Minibinder variants against a putative Geobacteraceae nucleotidyltransferase

Target, a putative nucleotidyltransferase from Geobacteraceae: MTETIRAFFAGDEAVTAVYLFGSQATGKATAKSDIDLAVLLREKPAYDYRLRAMSDLASLLKTEVDVLVLDQCGILMQRQVLKHGIVLYERDRRARLAFEIRSRKMYFDFLPAHHLFVSKREERLLQGDGNG

Starting binder: MSRPQRYFQELYMEIGRAEAARGARGFSREGKRRLIAALAVDAFVEFYEEGERTKEDLKFTLEILEEEGDRPSAAILRRVLEIIEEEEA

This is the structural model for those sequences.
């Protein structure tokens, strides 16, 4: 399964990286697929990229596949993918890392600083149990 | 607790003390920028400690931060890389 997904995206030079994530981790009510992929693209894709990728992958994998274009998602969705997702494929590690750090900084800048500071100190002080 | 984790704990305490010394009730713009830098780098280092990112990823991220002129974030990550390399020596 993962090798098929890697081979599919490796054939497209516009693909910077692909993450596997769960639909339950996003909080979305979509129950359409067992496989959720987020794709980071070097440039804006053709308008039908998602639907073509979903159709092609569904045919190759014999199951439904949901595909998100990660840099076209809102910051909360990017947060969910980056917090819980697994990198399945990368073509350009430097571009992926640049996206990840920028996305995290944008997410934290979105929230009030007092809330972030209090929550982080409490998390660090309680870190012995390893849960948040 | 790892040495990078202790470094971040001390960094958050330092940021809090500096903002309290201003006497204002809220974070200054500069204080928020320091906090954002610390949080973003901390998250990346946590992935490294969990084995989901490599030391090479941290070094690439440092280069990116330096090229972008993000001096607060770069300084934090540089210090963390020094700590990691001291433990490996």
């Amino acid at each position: 399964m993962t090798e098929t997904i890697r081979a599919f995206f490796a054939g497209d030079e516009a693909v910077t990286a692909v993450y596997l994530f769960g639909s339950q981790a996003t909080g979305k009510a979509t129950a359409k697929s067992d496989i959720d992929l987020a794709v980071l693209l070097r440039e804006k894709p053709a308008y039908d990229y998602r639907l073509r990728a979903m159709s092609d992958l569904a045919s190759l994998l014999k199951t439904e596949v949901d595909v998100l274009v990660l840099d076209q998602c809102g910051i909360l969705m990017q947060r969910q993918v980056l917090k819980h997702g697994i990198v399945l494929y990368e073509r350009d590690r430097r571009a992926r890392l640049a996206f990840e750090i920028r996305s995290r900084k944008m997410y934290f800048d979105f929230l009030p600083a007092h809330h972030l500071f209090v929550s982080k100190r409490e998390e660090r002080l309680l870190q012995g149990d390893g849960n948040g | 607790m790892s040495r990078p984790q202790r470094y971040f704990q001390e960094l958050y305490m330092e940021i809090g003390r500096a903002e309290a010394a201003r006497g204002a009730r809220g974070f200054s713009r500069e204080g928020k920028r320091r906090l954002i830098a610390a949080l973003a780098v901390d998250a990346f280092v946590e992935f490294y400690e969990e084995g989901e990112r490599t030391k090479e990823d941290l070094k690439f991220t440092l280069e990116i931060l330096e090229e972008e002129g993000d001096r607060p974030s770069a300084a934090i990550l540089r210090r963390v890389l020094e700590i990691i390399e001291e433990e490996e020596a």

All structures and binding changes here were computed predictions, not experimental observations.

1. One would expect the M13D mutant to bind about as tightly as the starting design. Binder M13, in helix 1, had no stable target contact, whereas D13 formed a salt bridge with target R124. The added charge pair brought no evident benefit, and the starting design remained the current lead.

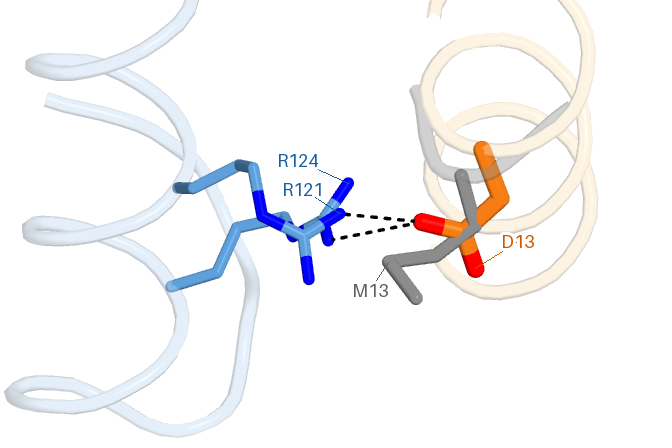
Binder swap M13D near target R121 and R124, with the old side chain gray, the new one orange and target residues blue. Each close-up shows one of several predicted models, with close polar atoms joined by dashes; the text goes by what most predictions agree on, which may be fewer bonds.

2. Y12W with E46W in the binder left predicted binding about where it was. In helix 1, Y12 had rested against target K120; W12 also reached L116 and F117 and hydrogen-bonded to the F117 backbone. In helix 2, E46W gave up both a salt bridge to target K120 and a like-charge approach to E123. Binder F47 and F60 lost touch with target R104 and R93, respectively. Gains and losses may have cancelled, and neither swap was kept.

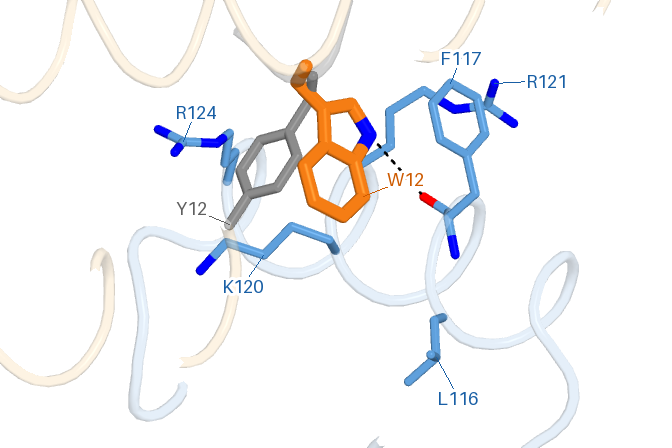
Binder swap Y12W with target L116, F117, K120, R121 and R124.

3. What L39A with R53M produced was much weaker predicted binding. Binder L39, in helix 2, had packed against target F108, L116 and K120. Binder R53, in a loop, had paired with target E100 while lying near the positive R96 and R104. The mutant could not be placed reliably on the target, and this pair alone could not show which swap was responsible. It was dropped.

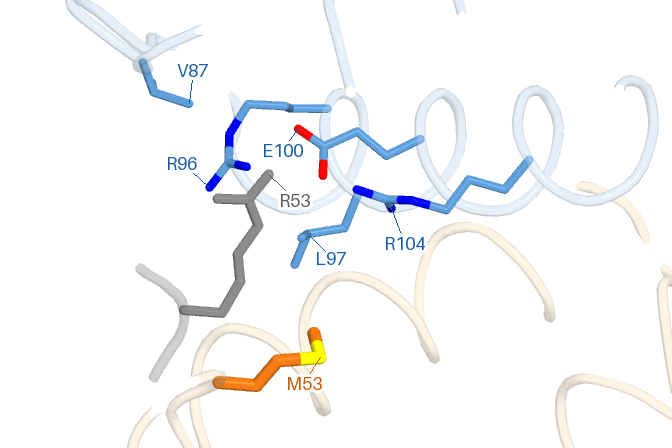
Binder swap R53M, overlaid on the earlier pose, with target V87, R96, L97, E100 and R104.

4. According to the prediction, the Y12E mutant bound worse than the current lead. Binder Y12 had lain against target K120, and no dependable arrangement emerged with E12. Although glutamate could in principle pair with lysine, the result suggested that aromatic packing mattered more here. Y12 stayed.

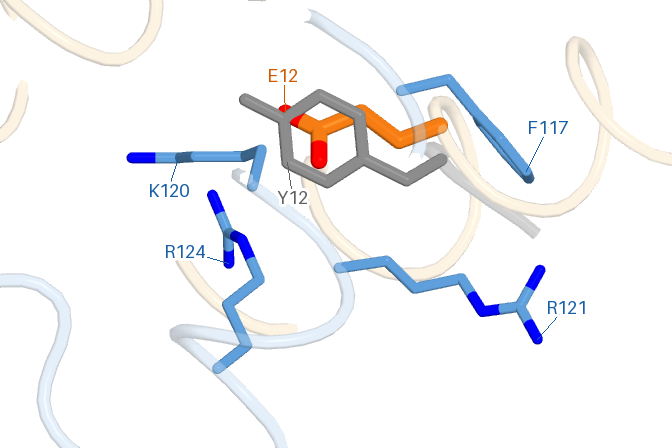
Binder swap Y12E with target F117, K120, R121 and R124.

5. Predicted binding verdict, R53L with L65W in the binder: worsened. Leucine could not preserve the salt bridge from R53 to target E100, and tryptophan added bulk in helix 3, where L65 had only grazed target I101. Either could have hurt, but the modelled complex was too uncertain to tell. Both were discarded.

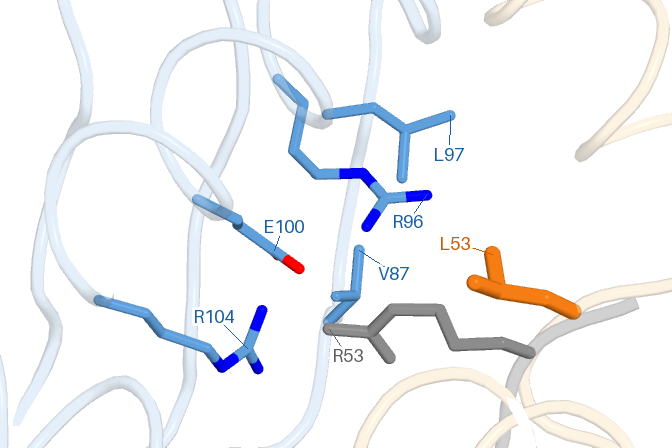
Binder swap R53L, overlaid on the earlier pose, with target V87, R96, L97, E100 and R104.

6. It was L39A alone that was assessed next, and its predicted binding was much stronger than the current lead's. Binder A39 still touched target F108, L116 and K120, while binder L35 gained target L116 and binder D42 lost its salt bridge to K120. The smaller side chain may have let helix 2 settle more snugly. This mutant became the current lead, and its result pointed to R53M as the liability in mutant 3.

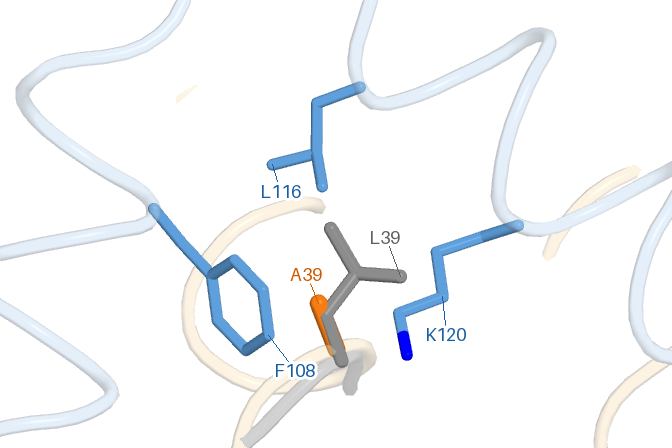
Binder swap L39A with target F108, L116 and K120.

7. One would expect the mutant carrying Q5H and A39T to bind more weakly than the current lead. In binder helix 1, H5 kept the packing of Q5 against target R124 and added hydrogen bonds to it. T39 touched target F108, L116 and K120, as A39 had. A branched, polar threonine may have fitted less well, but the contacts did not explain the decline and the swaps were not separated. Neither was retained.

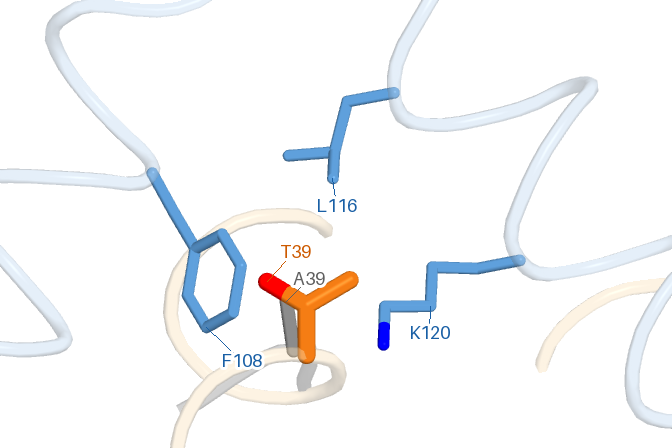
Binder swap A39T with target F108, L116 and K120.

8. F27I, in a binder loop, weakened predicted binding. The ring had covered target A113, H114 and F117, whereas isoleucine reached only A113. Binder K32 also lost its packing and backbone hydrogen bond with target D109, and binder Q5 left R124. New contacts from binder A40 and T61 to target R104 and I101 apparently could not make up for the ring's broad surface. F27 stayed.

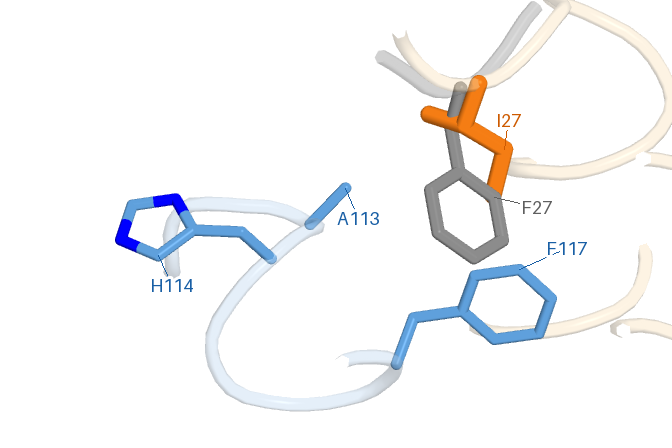
Binder swap F27I with target A113, H114 and F117.

9. What E49K produced was a large drop in predicted binding. Binder E49, in helix 2, had formed a salt bridge with target R124. Reversing the charge plausibly turned attraction into repulsion, though there was no trustworthy mutant complex to confirm it. The swap was rejected.

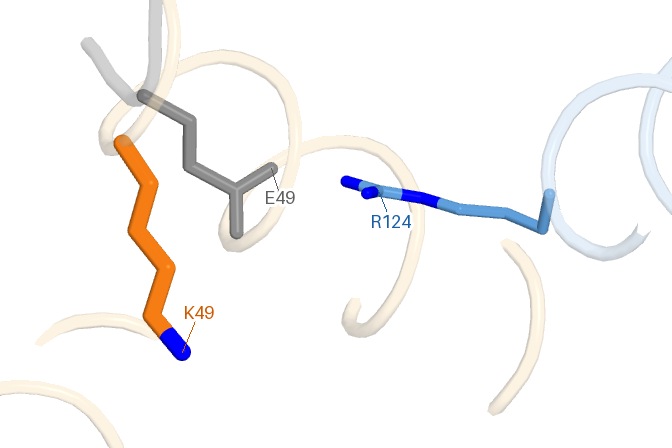
Binder swap E49K, overlaid on the earlier pose, with target R124.

10. According to the prediction, the A43D mutant bound better than the current lead. Binder A43, in helix 2, had only brushed target R104; D43 formed salt bridges with R79 and R104 and packed against R104 and F108. Binder A40 shifted from target F108 to R104, binder T61 met I101 and binder E68 paired with K105, while binder F47 lost R104. The carboxylate appeared to suit this basic patch, and the mutant became the current lead.

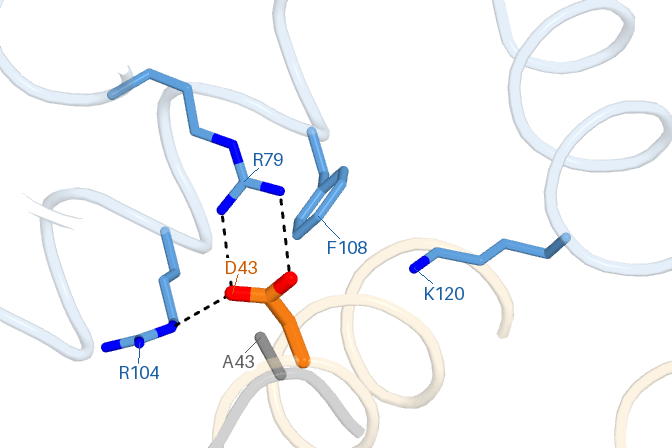
Binder swap A43D with target R79, R104, F108 and K120.

11. Predicted binding verdict, E52R in the binder: steady. Loop residue E52 had no persistent partner, whereas R52 hydrogen-bonded to the backbone of target L82, K83 and G85. Those bonds may only have repaid the cost of ordering and desolvating a flexible side chain. The current lead was unchanged.

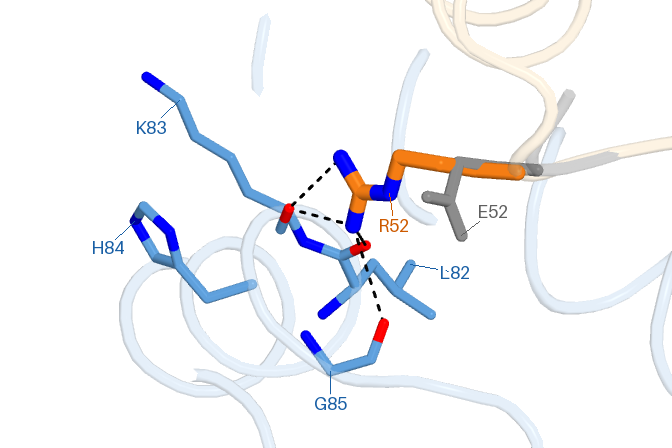
Binder swap E52R with target L82, K83, H84 and G85.

12. It was Y12E that was assessed again, now alongside A39 and D43, and its predicted binding was far weaker than the current lead's. Binder Y12 had packed against target K120 and R124, but E12 scarcely reached F117 and K120. Binder Q9, F27 and L35 lost target R124, H114 and A113, respectively, although binder D43 gained a salt bridge to K120. The ring seemed to support the neighboring packing too, and Y12 stayed.

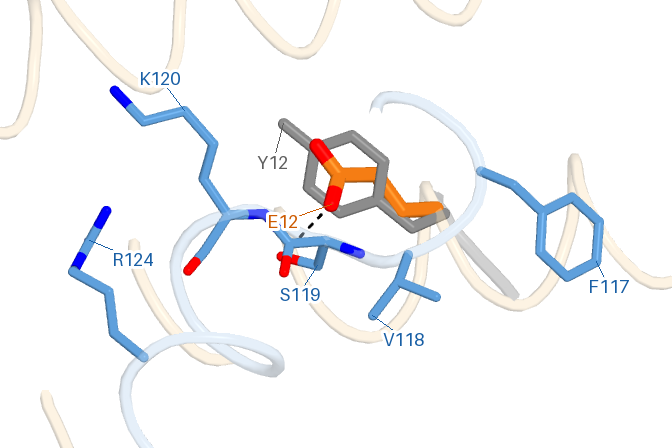
Binder swap Y12E with target F117, V118, S119, K120 and R124.

13. One would expect the mutant carrying Y12D and L35F to bind far more weakly than the current lead. Binder Y12 had contacted target K120 and R124, and binder L35, in helix 2, had sat against A113, L116 and F117. No reliable complex emerged. Trading the ring for an acid echoed Y12E, and F35 may have added crowding, but their shares were unresolved. Both were dropped.

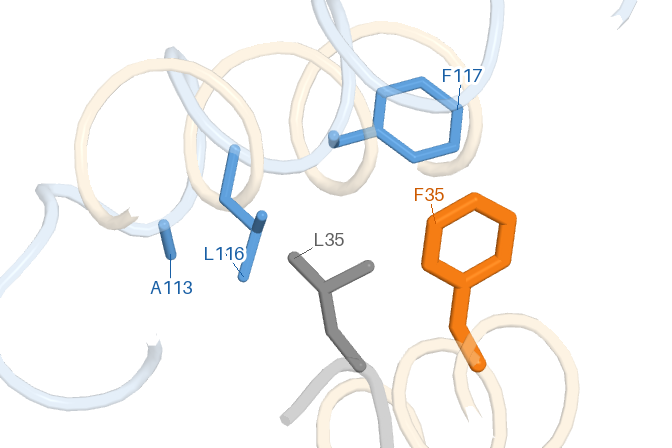
Binder swap L35F, overlaid on the earlier pose, with target A113, L116 and F117.

14. R53V in the binder sharply weakened predicted binding. R53 had bridged to target E100 despite the nearby R96, and with valine the binder's placement became uncertain. Together with the methionine and leucine mutants, this suggested that a hydrophobic side chain could not replace arginine's charge and reach. R53 stayed.

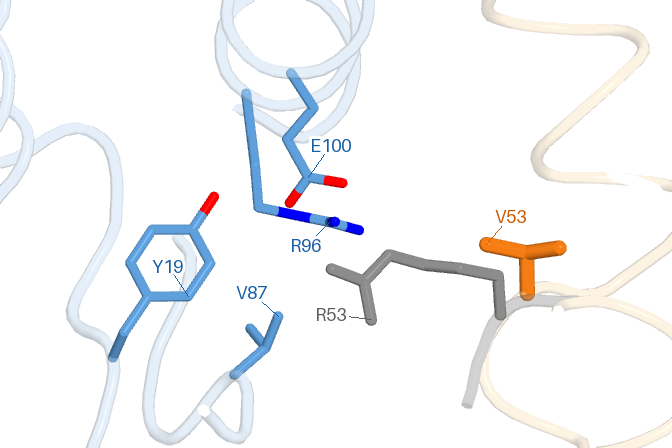
Binder swap R53V, overlaid on the earlier pose, with target Y19, V87, R96 and E100.

15. What F47A with E52R produced was tighter predicted binding. Binder F47, in helix 2, had leaned on target L82 and K83, whereas A47 merely skimmed R104. Unlike the unengaged E52, R52 lay against target H84 and I86, and binder R53 gained V87 packing and a hydrogen bond to the G85 backbone. Binder E56, E63 and E68 lost salt bridges to target R93, R94 and K105. Since E52R alone had been neutral, removing the ring seemed to matter, perhaps by letting the loop approach, though F47A was never tried alone. Both swaps entered the current lead.

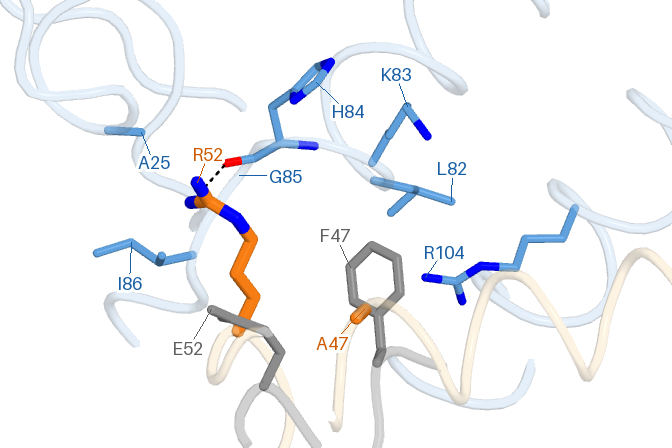
Binder swaps E52R and F47A with target A25, L82, K83, H84, G85, I86 and R104.

16. According to the prediction, the Y12W mutant bound about as well as the current lead. Binder Y12 had touched target K120, while W12 spread across F117, K120, R121 and R124. Binder Q5 also gained hydrogen bonds to target R124 and contact with G128. As in mutant 2, the larger ring seemed tolerated without clear benefit, and it was not kept.

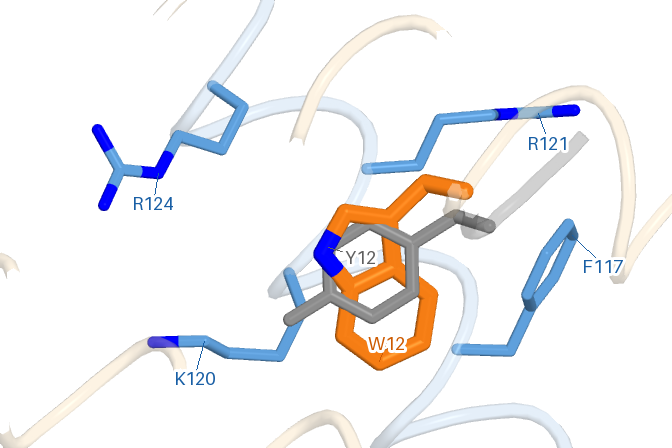
Binder swap Y12W with target F117, K120, R121 and R124.

The best design overall carried L39A, A43D, F47A and E52R, and was predicted to bind far better than the start.

Final binder: MSRPQRYFQELYMEIGRAEAARGARGFSREGKRRLIAAAAVDDFVEAYEEGRRTKEDLKFTLEILEEEGDRPSAAILRRVLEIIEEEEA

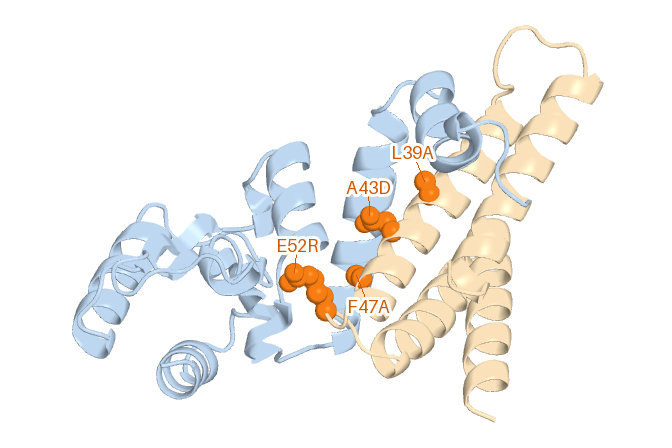
The final complex, with the target pale blue, the binder pale orange and side chains that differ from the start as orange spheres.

Against target F108 and the A113 to K120 stretch, the predictions favored close nonpolar packing: an aromatic residue at binder position 12, phenylalanine at 27 and a small alanine at 39, with leucine retained at 35. They also favored matched charges, with acids at binder 43 and 49 facing target R79/R104 and R124, and arginine at 53 facing E100. Near target H84 to V87, they preferred arginine at binder 52 combined with alanine at 47. They disfavored acids at binder 12, isoleucine at 27, leucine's bulk at 39, lysine at 49 and hydrophobic replacements at 53. Extra contacts alone, as from binder D13 or W12, did not ensure tighter predicted binding.